Mutating a nanobody against a pyrin domain-containing protein

The target is a pyrin domain-containing protein from Pomacentridae.

Target sequence, possibly a single domain of the protein: MTTPKEILLRTLEELGKEEFDKFKWYLNQEGVLEDFKSIPKSRLEDANRVNTVDQMVQINGTTNAIKVTEKVLMKMNKIELVRKISRTIKECTGK

Starting nanobody, numbered sequentially along the chain: QVQLQESGGGLVQAGGSLRLSCAASGSASRITVMGWYRQAPGKEREFVAGIRRDGSTSYADSVKGRFTISRDNDTVYLQMNSLKPEDTAVYYCAAFEFDLELGRFLNEYWGQGTQVTVSS

In silico complex, binder last:
């Protein structure tokens, strides 16, 4: 059974270093992810992918961490990766 | 329902060009992303290029700099330049409904595919 944190981790593992740094940059931006809490830079600057998933879930909760991830990846134009997450969620929830 | 109609495939020599077209019909107003995928014999279908409603584009590394995706309303084009035998595949047009509130794709639609064959 794949957990939400495992789905998010596998997703971030698809990103190269520069893409992952950009992903973290988006997580820190106020107002860009209107309905979600930004993550302070001090929690992200040395965070690896596992730490980043933990921070997203801790600050926004599991459901919102998934939504934030999908929204940030769409802003980064990672269409195929967002489609993969969408399919995985549909398979797990039937939605 | 959304229906996708591809055209423009065919046989071309290496180094040549082709332009694929895909027209979406039906209830296309909810389509937020359109794109092209391809499948060579014995391989999995792979992403080639995508375009969002806002005009932003994405490309697979293997085609970057050679292929250009563009959109005019509900019609999407793929300009394929400097074609290589490795580009030989059935090319599929795809259209996706992205739900902004949920932040995920809910529905996808696919064309029947058009053959592109690049000979040496």
């Amino acid at each position: 059974m794949t957990t939400p944190k495992e789905i998010l981790l596998r997703t971030l593992e698809e990103l190269g270093k520069e893409e992952f740094d950009k992903f973290k940059w988006y997580l820190n931006q106020e107002g860009v992810l209107e309905d979600f809490k930004s993550i302070p830079k001090s929690r992200l600057e040395d965070a690896n992918r596992v730490n980043t998933v933990d921070q997203m879930v801790q600050i926004n909760g599991t459901t919102n961490a998934i939504k934030v991830t999908e929204k940030v990846l769409m802003k980064m134009n990672k269409i195929e990766l967002v489609r993969k997450i969408s399919r995985t969620i549909k398979e797990c929830t039937g939605k | 329902q959304v229906q996708l109609q591809e055209s423009g495939g065919g046989l071309v020599q290496a180094g040549g060009s082709l332009r694929l077209s895909c027209a979406a019909s039906g209830s296309a107003s909810r389509i937020t992303v359109m794109g092209w995928y391809r499948q060579a014999p014995g391989k999995e279908r792979e992403f080639v290029a995508g375009i969002r409603r806002d005009g932003s584009t994405s490309y697979a590394d293997s085609v970057k700099g050679r292929f250009t995706i563009s959109r005019d309303n509900d019609t999407v084009y793929l300009q394929m330049n400097s074609l290589k035998p490795e580009d030989t595949a059935v090319y599929y047009c795809a259209a996706f409904e992205f739900d902004l509130e949920l932040g995920r794709f809910l529905n996808e639609y696919w064309g029947q595919g058009t053959q592109v064959t690049v000979s040496s």

All structures and outcomes here are computed predictions, not measurements, and real binding may differ.

Design 1. Problem: The starting nanobody cannot be placed reliably on the target, so V33 in its CDR1 has no assignable contacts. What does V33I do? Solution: The modelled interaction gets stronger, and this design becomes the template, the running best on which further mutations are made. I33 rests against target M74 and I79. Its extra carbon probably helps it reach these two hydrophobic side chains.

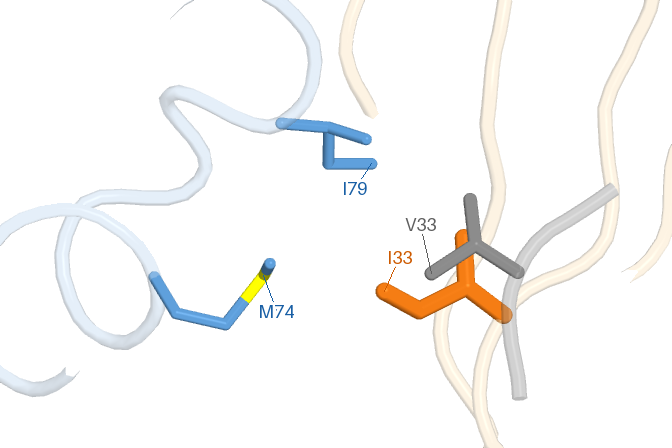
V33I beside target M74 and I79, with the old side chain gray, the new one orange and target residues blue. Throughout, dashed lines are the polar contacts of just the one model drawn; the description keeps to bonds found in a majority of the models.

Design 2. Problem: In CDR3, F96 lies against target R83, L100 against target K71 and M74, and R104 grazes target E70. How do F96L, L100K and R104V fare together? Solution: The design is inferior by the score, and the template stays. No dependable pose emerges. Losing the aromatic ring beside target R83 or bringing a positive charge near target K71 could hurt, but the mutations cannot be judged separately.

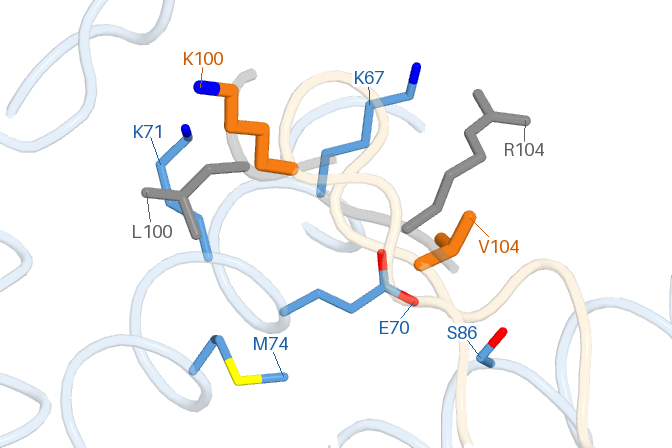
L100K and R104V with target K67, E70, K71, M74 and S86.

Design 3. Problem: G103 in CDR3 only brushes target K67, E70 and K71. What happens when G103S gives it a small polar side chain? Solution: The modelled interaction is about the same, so the template keeps glycine. Serine makes the same faint contacts, which suggests that it fits but finds no useful partner for its hydroxyl.

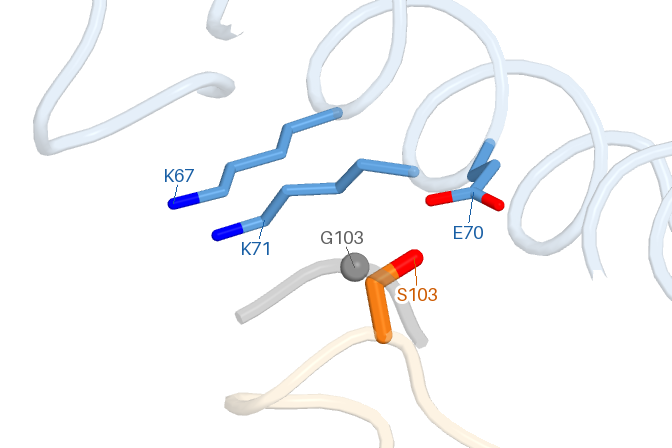
G103S near target K67, E70 and K71.

Design 4. Problem: R52 in CDR2 hydrogen-bonds to the backbone of target M74 and leans on M74 and I79. What follows from R52F? Solution: By the score, little changes, and the mutation is not kept. F52 meets target M74, N77 and I79 without the hydrogen bond. Elsewhere, binder F47 gains contact with target I79, while binder Y37 stops packing against target R83. The gains and losses may roughly cancel.

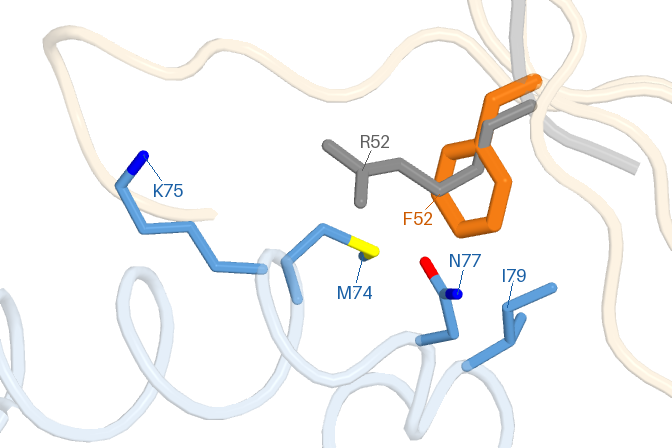
R52F among target M74, K75, N77 and I79.

Design 5. Problem: Binder G103 still sits just within reach of target K67, E70 and K71. What is the effect of G103A? Solution: This design is superior by the score and becomes the template. A103 settles against target K67 and K71, binder L100 gains contact with target K75, and binder E101 forms a salt bridge with target K71. A methyl group may suit the hydrocarbon stems of the lysines better than serine's polar side chain does.

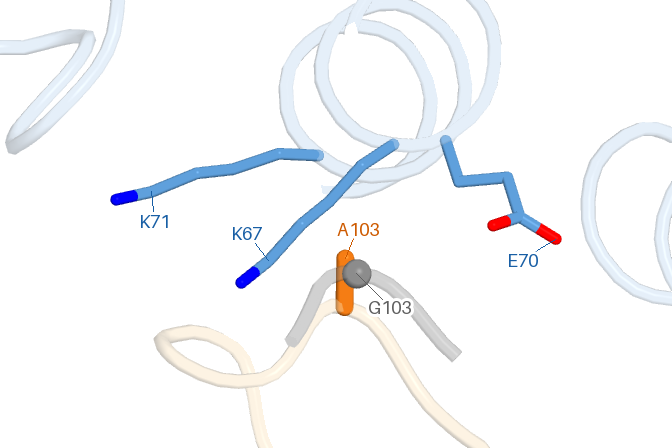
G103A next to target K67, E70 and K71.

Design 6. Problem: Binder I33 contacts target M74 and I79. How does the complex respond to I33D? Solution: The modelled interaction gets much weaker, and isoleucine stays. The nanobody no longer has a reliable placement. Burying a carboxylate against methionine and isoleucine would strip away its water without supplying a polar partner, a likely reason for the loss.

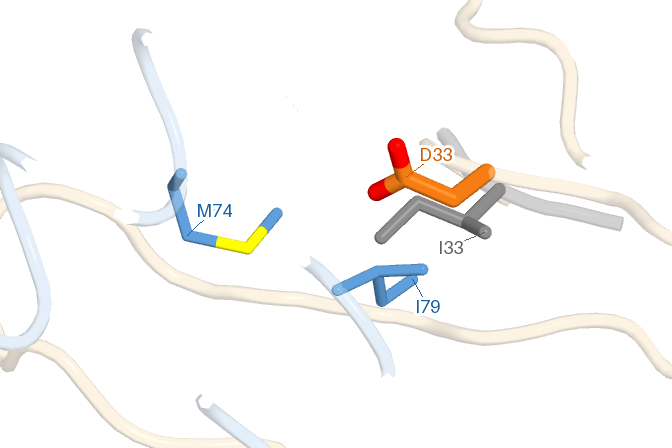
I33D with target M74 and I79.

Design 7. Problem: S58 in CDR2 hydrogen-bonds to the backbone of target N77 and touches I79. Binder F96 meets target R83, and binder L100 meets target K71, M74 and K75. What do S58N, F96Y and L100H do together? Solution: The result is far inferior by the score and is dropped. Its pose is too uncertain for contacts to explain why. Three contacting residues change at once, and any of them could be responsible.

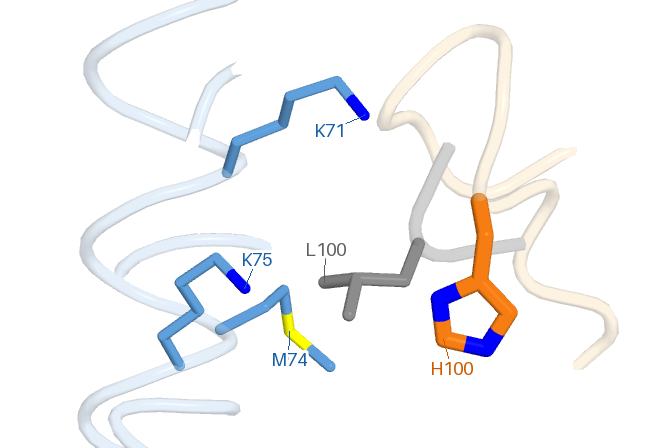
L100H beside target K71, M74 and K75.

Design 8. Problem: Binder I51 skims target I79, binder F96 lies on target R83, and binder F98 covers target M74 and V82. What comes of I51G, F96Y and F98S? Solution: A much weaker modelled interaction leaves the template unchanged. No trustworthy pose is found. Serine may leave the hydrophobic patch uncovered, glycine may loosen the base of CDR2, or tyrosine's hydroxyl may fit poorly. F96Y also appears in design 7, but neither design isolates it.

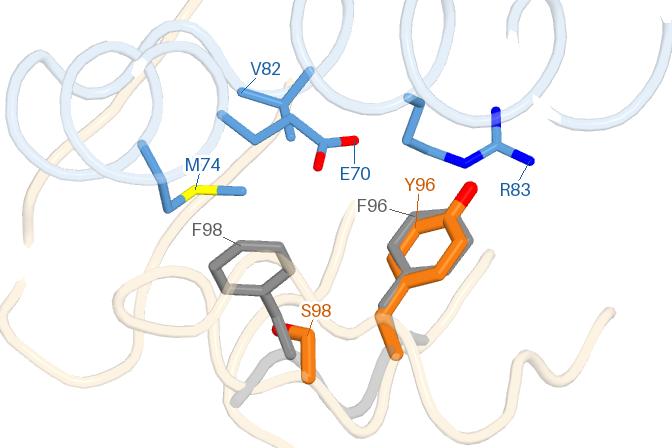
F98S and F96Y laid onto the template's pose, with target E70, M74, V82 and R83.

Design 9. Problem: Binder S58 touches target I79 and hydrogen-bonds to the backbone of target N77. What does S58D do? Solution: The modelled interaction strengthens, and D58 enters the template. It lies along target N77, K78 and I79 and hydrogen-bonds to the backbone of I79 and E80. Binder R52 gains a hydrogen bond to target N77, while binder T57 loses its backbone bond to that residue and binder L100 leaves target K75. Aspartate probably suits this spot because backbone NH groups near the start of a helix are good partners for a carboxylate.

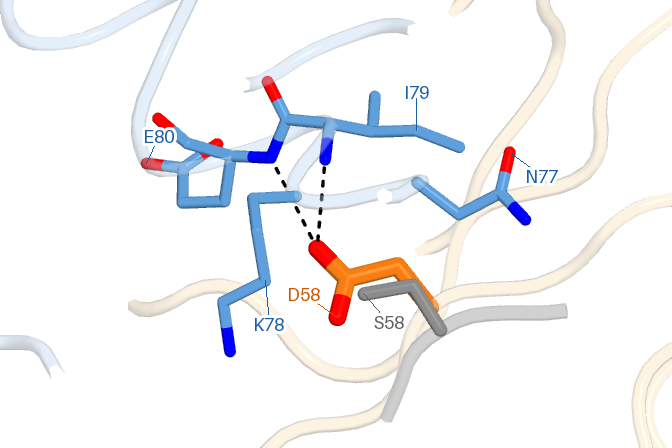
S58D alongside target N77, K78, I79 and E80.

Design 10. Problem: Binder R52 contacts target M74 and I79 and hydrogen-bonds to N77 and the M74 backbone. Binder S56 rests on target N77, and binder R104 has no consistent partner. How do R52Q, S56G and R104M fare? Solution: The combination is superior by the score, and all three pass into the template. Q52 preserves arginine's contacts, G56 lightly touches target N77 and I79, and M104 grazes target E70. The contacts do not explain the gain. Shedding two positive charges near a lysine-rich surface may help, though no single mutation can be credited.

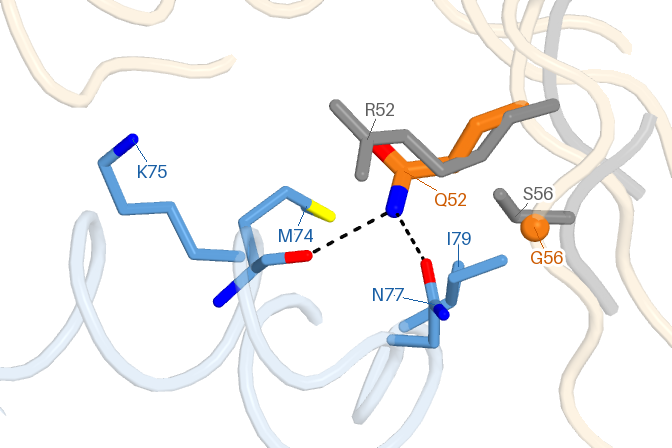
R52Q and S56G with target M74, K75, N77 and I79.

Design 11. Problem: G50 in CDR2 makes only glancing contact with target I79. What happens with G50W? Solution: The modelled interaction becomes far weaker, so glycine remains. Tryptophan presses on target I79, E80 and R83 and hydrogen-bonds to E80, but binder framework residue Y37 loses its packing against target E80. The large ring probably crowds an interface that already fits, at a cost its new contacts cannot repay.

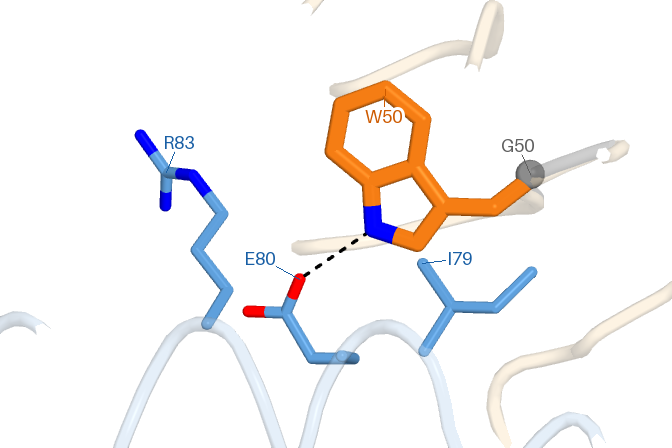
G50W beside target I79, E80 and R83.

Design 12. Problem: Binder D58 lies along target N77, K78 and I79 and bonds to the backbone of I79 and E80. Binder E101 forms a salt bridge with target K71, and binder M104 brushes target E70. What do D58I, E101R and M104R do? Solution: By the score this design is far inferior, and the template stands. I58 touches target K78 and I79 without hydrogen bonds, and R104 sits near the like charge of target K67. These changes plausibly outweigh a new salt bridge from R101 to target D35 and new contact between binder F105 and target M74.

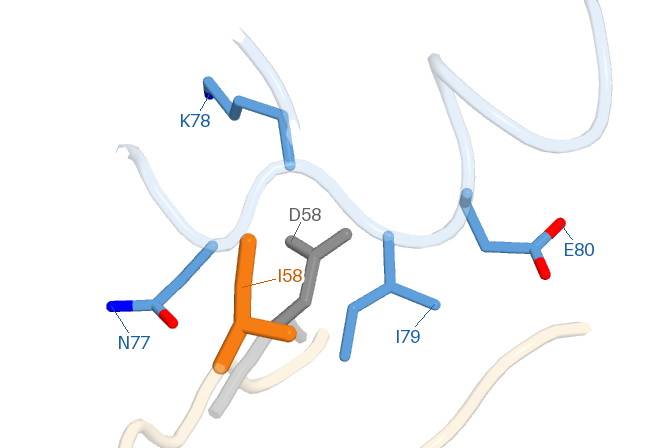
D58I with target N77, K78, I79 and E80.

Design 13. Problem: Binder L100 leans on target K71 and M74. What is the effect of shortening it with L100S? Solution: The modelled interaction holds roughly steady, and the template retains leucine. Serine scarcely reaches target K71 and no longer meets M74. Leucine's packing therefore seems to contribute little, although this does not show that lysine or histidine would be harmless here.

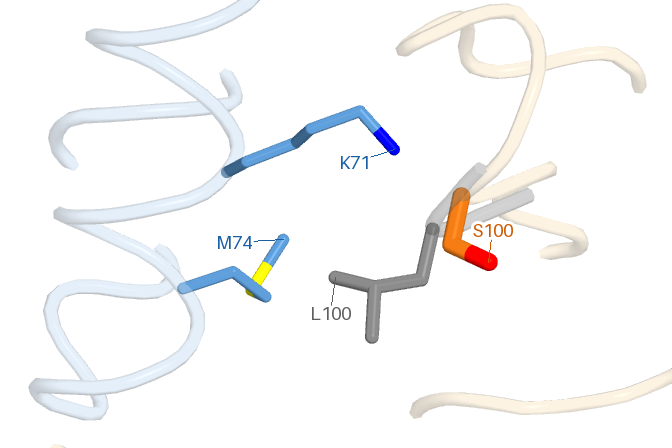
L100S near target K71 and M74.

Design 14. Problem: E101 in CDR3 pairs its charge with target K71. How does E101F fare? Solution: The design is about level with the template by the score and is not adopted. The salt bridge disappears, and the ring lies against target D35. The bridge may be worth little, as is common for charge pairs exposed to water, or the new contact may compensate.

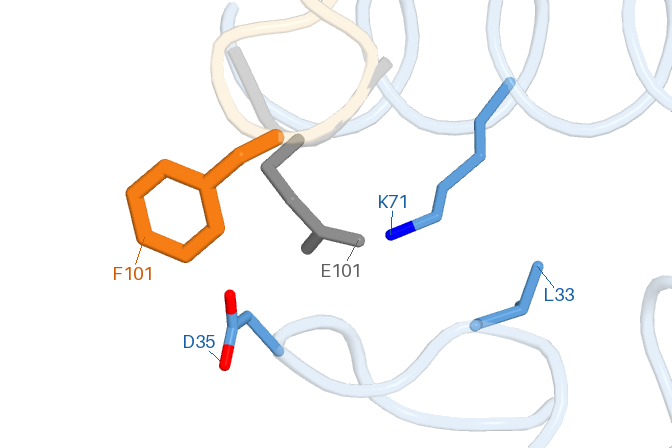
E101F with target L33, D35 and K71.

Design 15. Problem: I51 in CDR2 has marginal contact with target I79. What does trimming it with I51V do? Solution: There is no clear change in the modelled interaction, and isoleucine stays. Valine touches target I79 just as lightly. Both residues are branched and hydrophobic, so they probably support CDR2 in much the same way.

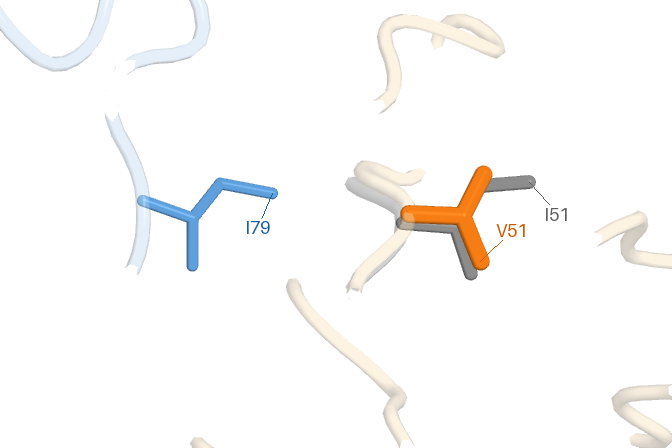
I51V next to target I79.

Design 16. Problem: L102 in CDR3 just reaches target K67. What follows from the polar replacement L102N? Solution: The two designs are comparable by the score, and the template is unchanged. Asparagine also only skims target K67, which suggests a peripheral position where side-chain chemistry matters little.

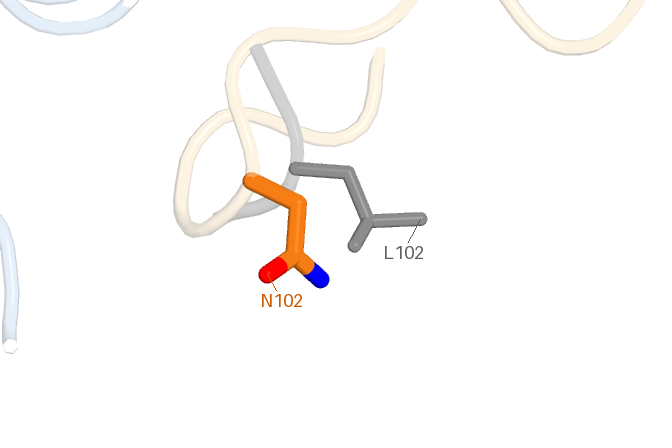
L102N, with no target residue close enough to be drawn.

Design 17. Problem: G56 in CDR2 lightly touches target N77 and I79. What happens with G56L? Solution: The modelled interaction weakens sharply, and the mutation is discarded. Leucine rests against target N77, a polar residue that offers little to a hydrophobic side chain. Its bulk may also hinder the loop's approach, or the loop may favor a backbone shape that glycine adopts more easily.

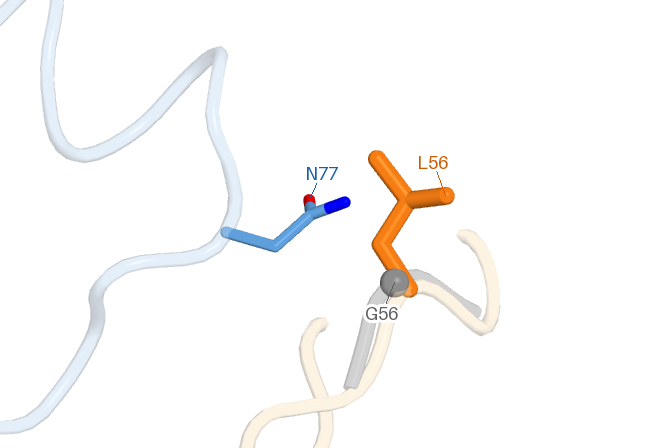
G56L beside target N77.

Design 18. Problem: Binder D58 contacts target N77, K78 and I79 and bonds to the backbone of I79 and E80. Binder F96 meets target R83, and binder L102 grazes target K67. What comes of D58I, F96L and L102I? Solution: The design is far inferior by the score and is set aside. It has no reliable pose. Isoleucine cannot make aspartate's hydrogen bonds, and leucine lacks phenylalanine's flat face, so D58I and F96L are the likelier causes, though neither is tested alone.

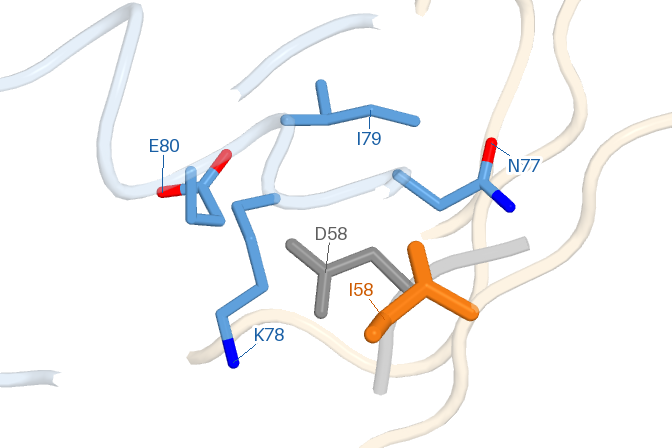
D58I near target N77, K78, I79 and E80.

Design 19. Problem: Binder G56 sits at the fringe of target N77 and I79. What does a polar side chain do here, in G56N? Solution: The modelled interaction gets weaker, and the template keeps glycine. Asparagine lies against target N77, as leucine does, but the penalty is smaller. Its amide may be a more suitable neighbor while still imposing a cost in space or loop shape.

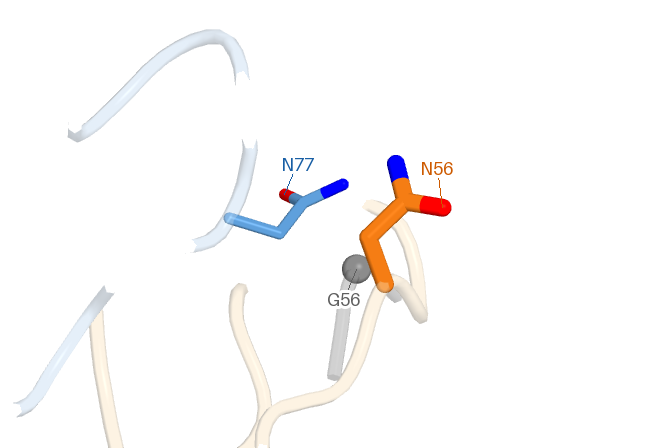
G56N with target N77.

The best design overall is design 10, which carries V33I, R52Q, S56G, S58D, G103A and R104M. It is far superior to the starting nanobody by the score, and its interface is predicted with confidence.

Final sequence: QVQLQESGGGLVQAGGSLRLSCAASGSASRITIMGWYRQAPGKEREFVAGIQRDGGTDYADSVKGRFTISRDNDTVYLQMNSLKPEDTAVYYCAAFEFDLELAMFLNEYWGQGTQVTVSS

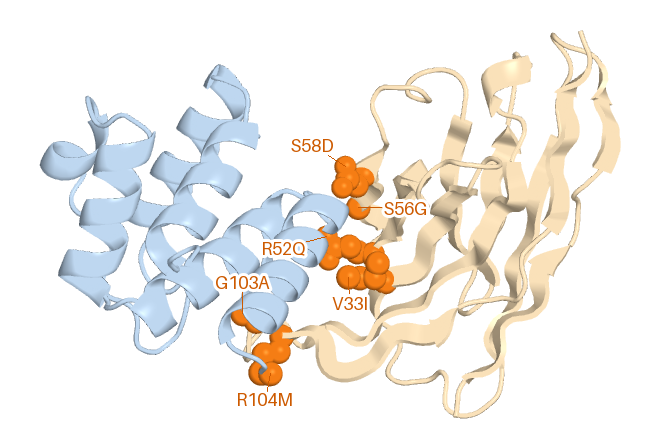
The whole final complex, with the target pale blue, the binder pale orange and side chains that differ from the start as orange spheres.

What does this target want from a binder? The predictions favor hydrophobic cover for target M74, I79 and V82, with hydrogen bonds around it. The clearest single-mutation gains come from isoleucine at binder position 33, aspartate at 58 facing the backbone of target I79 and E80, and a small nonpolar alanine at 103 beside target K67. Binder Q52 combines packing with hydrogen bonds to target M74 and N77, although the phenylalanine result suggests that packing can stand in for those bonds.

Aromatic residues complete the modelled interface: binder Y37 and F47 meet target E80, binder Y37, F96 and F105 surround target R83, and binder F98 covers target M74 and V82. None is mutated alone, but every design that alters F96 or F98 is inferior by the score, which argues for keeping them. Binder positions 51, 100, 101 and 102 each tolerate the one substitution tested there in isolation.

The predictions favor glycine at binder positions 50 and 56, where the larger side chains tried alone add contact yet weaken the modelled interaction. They also disfavor a negative charge at 33 and, less certainly, a hydrophobic residue at 58 or added positive charge near target K67 and K71.